Side-chain replacements in a nanobody against a putative Hsp90 co-chaperone

The target is a putative Hsp90 co-chaperone (Tebp) from Strongyloidea, possibly a single domain of it.

Target sequence: MAVRQPPVTWAQRESFLYVTIEIDDVTVEDLTADSSKLHFKGTSHTEVYEATLEFFDEIVGSEMKRTPTNTRVIELNIPKKDAKWWPRLLKEKGKGFRLPSMGRLRKIGA

Starting nanobody, numbered sequentially: QVQLVESGGGLVQAGGSLRLSCVVSGSIPRNYVMGWYRQAPGKQRELVAAINDLDLTVYVDSVKGRFTISKDNAKKTVYLQMNSLKPEDTADYFCNLEYAFRPEDEVWGQGTQVTVSS

All structures and changes in binding described here are predictions, not measurements.

With glycine in place of Ala100 in the nanobody's CDR3, predicted engagement of the target wanes sharply relative to the starting design. The alanine rests against target Tyr18, whereas the variant has no reliable pose. Losing the methyl group probably removes that contact and loosens the loop.

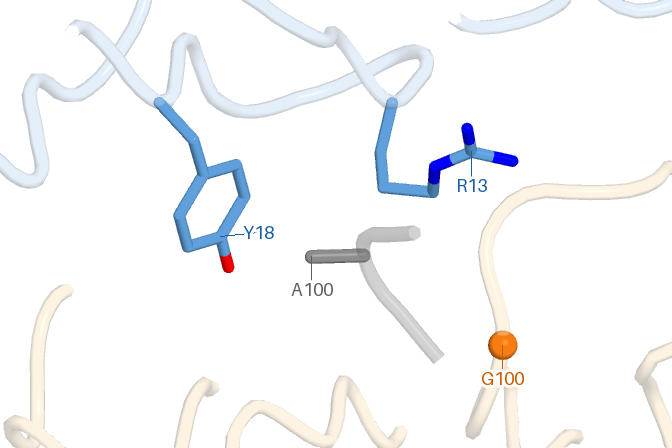
Glycine in place of Ala100, overlaid on the earlier pose near target Arg13 and Tyr18, with the old side chain gray, the new residue orange and target residues blue. Here and below, any dashes link polar atoms that lie close in one sampled model; a bond that most other predictions lack is treated as absent in the text.

With aspartate in place of Val33 in CDR1, predicted binding comes out weaker than for the working design, still the starting sequence. Valine lies against target Phe16 and Tyr18, and the variant cannot be placed with confidence. Burying a carboxylate against these rings is likely costly.

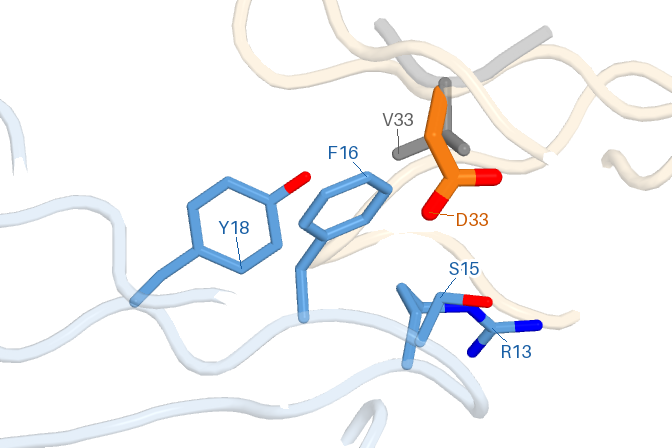
Aspartate in place of Val33, near target Phe16 and Tyr18.

The binder carrying tyrosine in place of Leu54 in CDR2 is predicted to underperform the working design by far. Leucine touches target Lys65, Pro68 and Asn77, and its backbone hydrogen-bonds to Lys65. The variant's pose is uncertain, but a long, rigid ring may not fit without disturbing that bond.

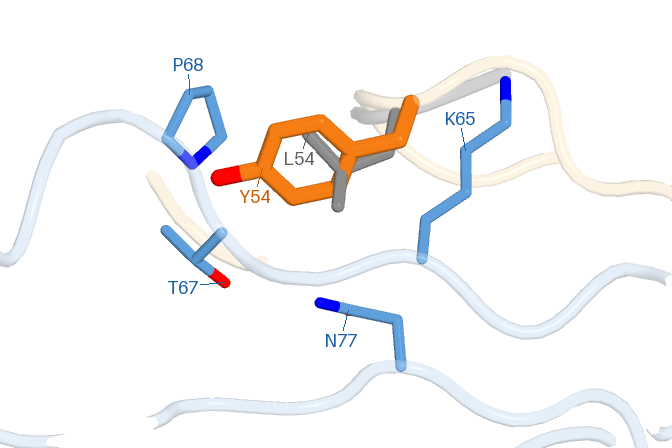
Tyrosine in place of Leu54, near target Lys65, Pro68 and Asn77.

With tyrosine in place of Asn52, also in CDR2, modelled engagement falls steeply. The asparagine sits against target Phe16 and hydrogen-bonds to target Tyr18 and Asn77. No dependable pose emerges for tyrosine, which is probably too large to reproduce these close polar contacts.

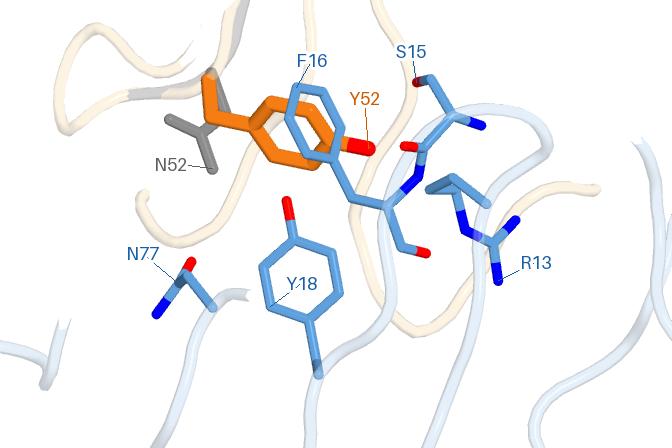
Tyrosine in place of Asn52, overlaid on the earlier pose near target Phe16, Tyr18 and Asn77.

With proline in place of Ala100, predicted binding comes out stronger than for the working design. Proline keeps the contact with target Tyr18 and also reaches target Arg13. Its ring plausibly adds nonpolar surface and stiffens CDR3, the reverse of what glycine would do. Pro100 is carried forward.

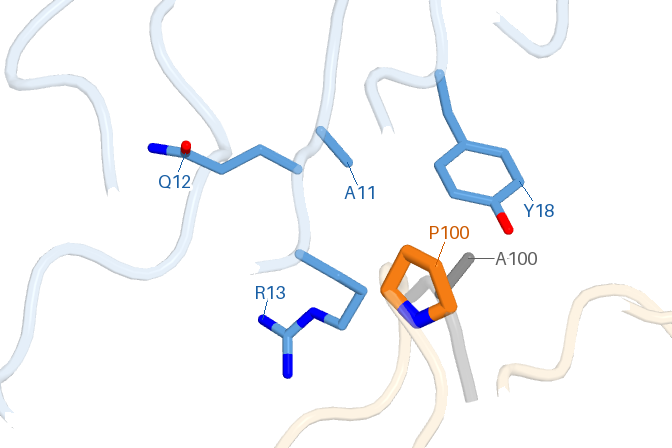
Proline in place of Ala100, near target Arg13 and Tyr18.

The binder carrying phenylalanine in place of Pro29 in CDR1 outperforms the working design in predicted binding. Neither residue makes a consistent contact with the target, so the contacts do not explain the gain. Phe29 joins Pro100 in the working design.

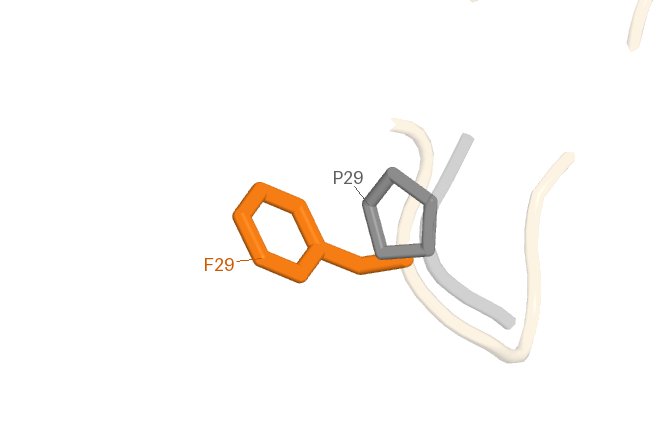
Phenylalanine in place of Pro29, with no target residue close enough to be drawn.

With phenylalanine in place of Leu56 in CDR2, computed engagement drops markedly. Leucine nestles among target Phe16, Glu63, Lys65, Asn77 and Pro79, while the variant finds no convincing pose. The site may be too confined for a flat aromatic ring.

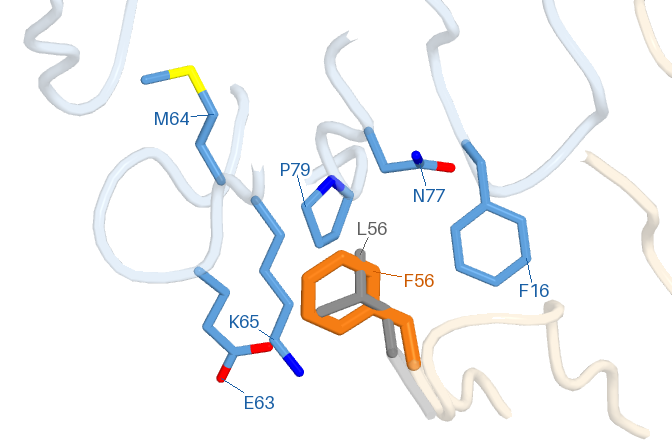
Phenylalanine in place of Leu56, among target Phe16, Glu63, Lys65, Asn77 and Pro79.

With isoleucine in place of Val33, binding is predicted to be stronger than for the working design. Isoleucine retains valine's contacts with target Phe16 and Tyr18 and extends to target Arg13. The extra carbon appears to fill space while preserving the nonpolar character that aspartate lacks. Ile33 is kept alongside Phe29 and Pro100.

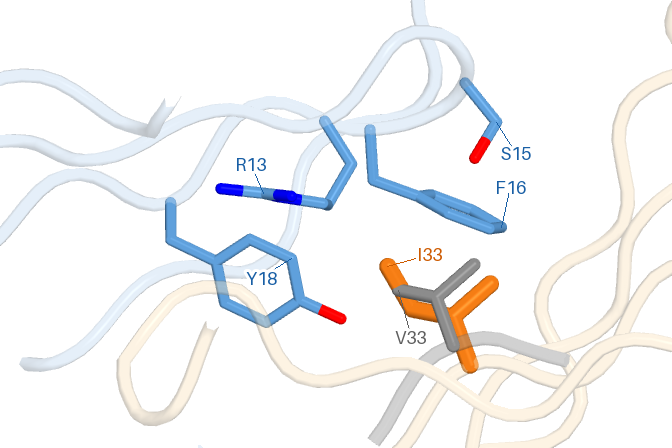
Isoleucine in place of Val33, near target Arg13, Phe16 and Tyr18.

The binder carrying lysine in place of Glu98 in CDR3 falls far short of the working design in modelled binding. Glutamate lies against target Arg13 and forms a salt bridge with it. The variant has no trustworthy pose, consistent with exchanging that attraction for repulsion between positive charges.

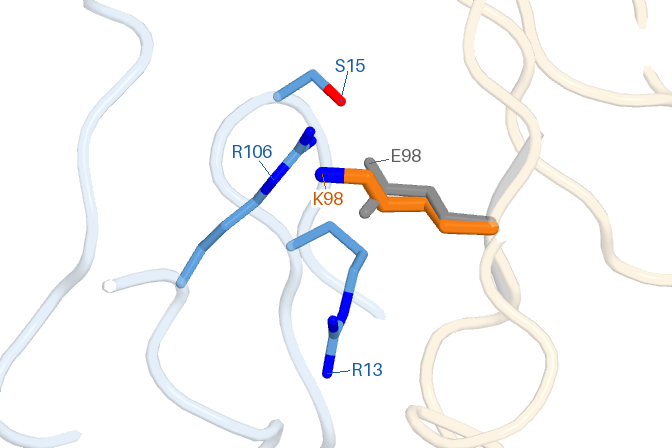
Lysine in place of Glu98, overlaid on the earlier pose near target Arg13 and Arg106.

With alanine in place of Pro100, restoring the original residue, predicted engagement wanes. Alanine still touches target Tyr18 but gives up target Arg13, and the binder's Asn52 loses its hydrogen bond to Tyr18. Proline thus remains useful with Phe29 and Ile33 present, perhaps partly by steadying nearby contacts.

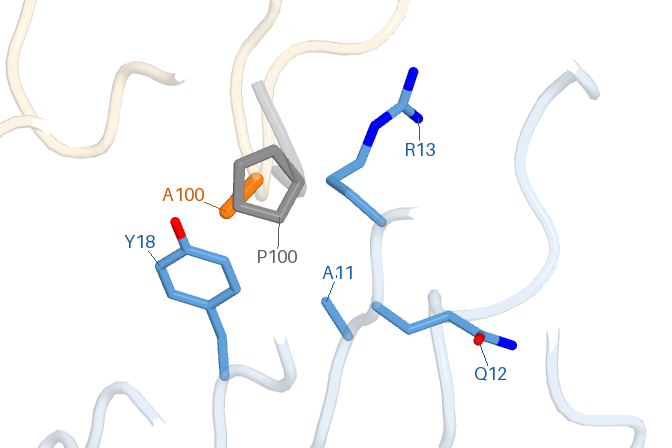
Alanine in place of Pro100, near target Arg13 and Tyr18.

With serine in place of Leu56, computed binding comes out much weaker than for the working design. Serine still touches target Phe16 but no longer reaches Glu63, Lys65, Asn77 or Pro79. A small polar side chain seems to leave this site largely unfilled.

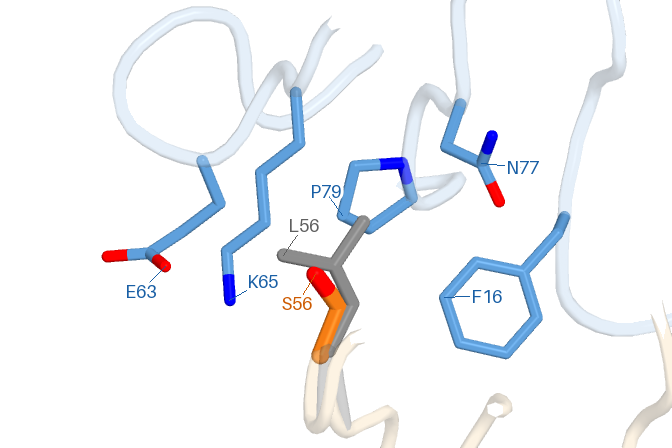
Serine in place of Leu56, among target Phe16, Glu63, Lys65, Asn77 and Pro79.

The binder carrying aspartate in place of Pro100 is predicted to lag far behind the working design. Proline's contacts with target Arg13 and Tyr18 give way to an unresolved pose. Although the arginine offers an opposite charge, this position seems to need compact nonpolar packing and a constrained backbone instead.

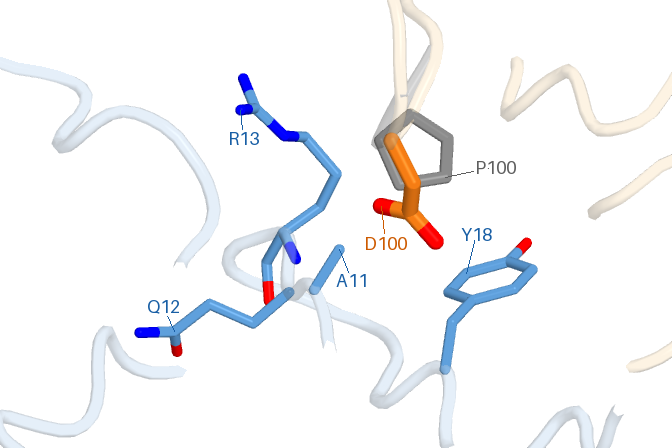
Aspartate in place of Pro100, overlaid on the earlier pose near target Arg13 and Tyr18.

With valine in place of Phe101 in CDR3, modelled engagement declines severely. The phenyl ring lies against target Ala11 and Tyr18, whereas valine only grazes target Ala11 and Arg104. The shorter side chain presumably cannot replace the ring's broad contact with Tyr18.

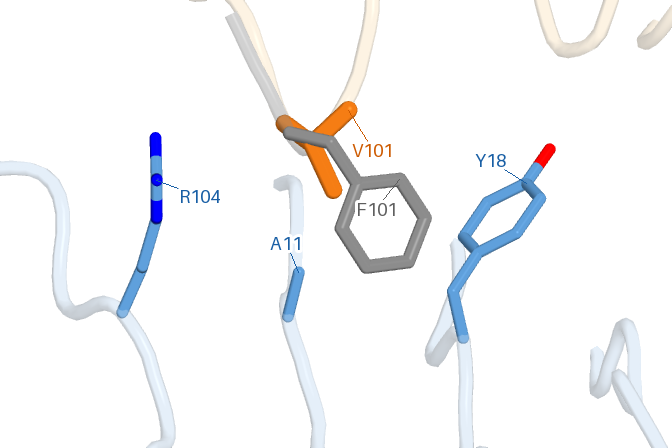
Valine in place of Phe101, near target Ala11, Tyr18 and Arg104.

With tyrosine in place of Pro103 in CDR3, predicted binding comes out about equal to that of the working design. Proline touches target Arg104, while tyrosine lies along target Leu105, Arg106 and Lys107 and hydrogen-bonds to the Arg106 backbone. The binder's Tyr99 also gains a backbone hydrogen bond to target Arg13. The contacts do not explain why these additions bring no clear benefit, and Pro103 stays.

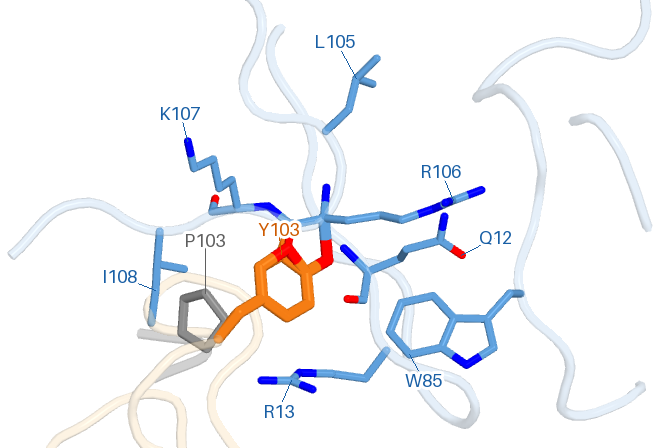
Tyrosine in place of Pro103, near target Leu105, Arg106 and Lys107.

The binder carrying isoleucine in place of Asn52 underperforms the working design greatly in computed binding. Its pose is unreliable, and its side chain cannot form asparagine's hydrogen bonds to target Tyr18 and Asn77. Nonpolar packing against target Phe16 is apparently not enough.

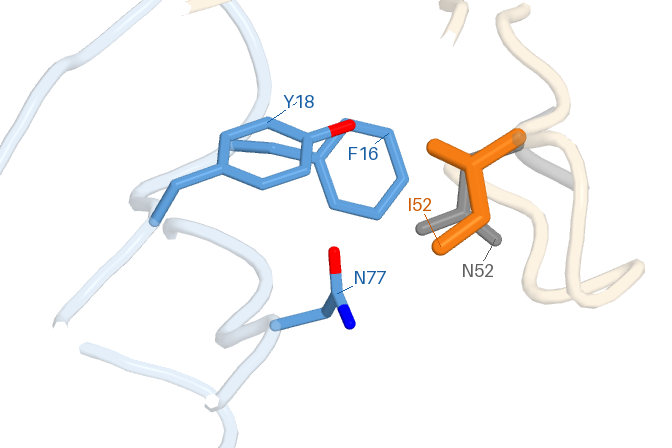
Isoleucine in place of Asn52, near target Phe16, Tyr18 and Asn77.

With valine in place of Leu56, predicted engagement weakens greatly. Valine keeps the contacts with target Phe16, Lys65 and Pro79 but loses Glu63 and Asn77. Together with phenylalanine and serine, it suggests that the site depends on leucine's length and shape as well as its hydrophobicity.

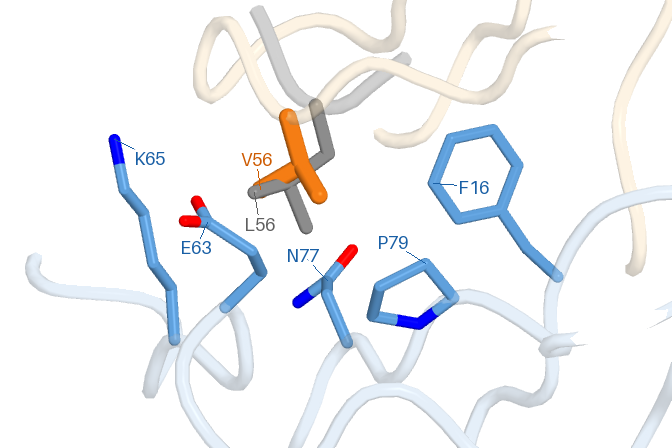
Valine in place of Leu56, among target Phe16, Glu63, Lys65, Asn77 and Pro79.

With aspartate in place of Asn52, modelled binding comes out far weaker than for the working design. Aspartate preserves the contact with target Phe16 and the hydrogen bond to Asn77, but loses the bond to Tyr18. Its shape is nearly that of asparagine, so the added charge and missing donor are the likely causes. All the variants at this position point to a need for a small, neutral amide.

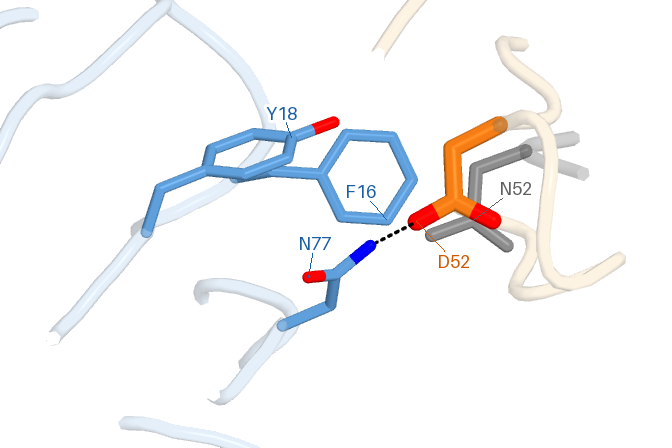
Aspartate in place of Asn52, near target Phe16, Tyr18 and Asn77.

The best design overall combines phenylalanine in place of Pro29, isoleucine in place of Val33 and proline in place of Ala100. It has a confidently modelled interface and is predicted to bind far better than the starting nanobody.

Final sequence: QVQLVESGGGLVQAGGSLRLSCVVSGSIFRNYIMGWYRQAPGKQRELVAAINDLDLTVYVDSVKGRFTISKDNAKKTVYLQMNSLKPEDTADYFCNLEYPFRPEDEVWGQGTQVTVSS

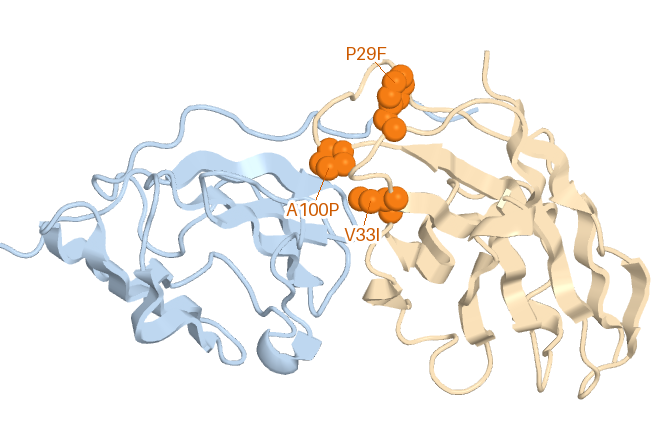
The final complex, with the target pale blue, the binder pale orange and the side chains that differ from the start as orange spheres.

The predictions favor a binder that closely covers the target's strand residues Arg13, Phe16 and Tyr18. Isoleucine at binder position 33, proline at 100 and phenylalanine at 101 supply nonpolar packing there, while Glu98 pairs with target Arg13. In CDR2, they favor a neutral Asn52 that hydrogen-bonds to target Tyr18 and Asn77, with leucines at 54 and 56 fitted against target Lys65 and its neighbours. Phenylalanine is preferred to proline at binder position 29 without steady target contact, and position 103 accepts proline or tyrosine.

The predictions disfavor aspartate at binder positions 33, 52 and 100, a positive charge at 98, and isoleucine at 52. They also weigh against the aromatic rings tried at 52, 54 and 56, and against smaller side chains at 56, 100 and 101.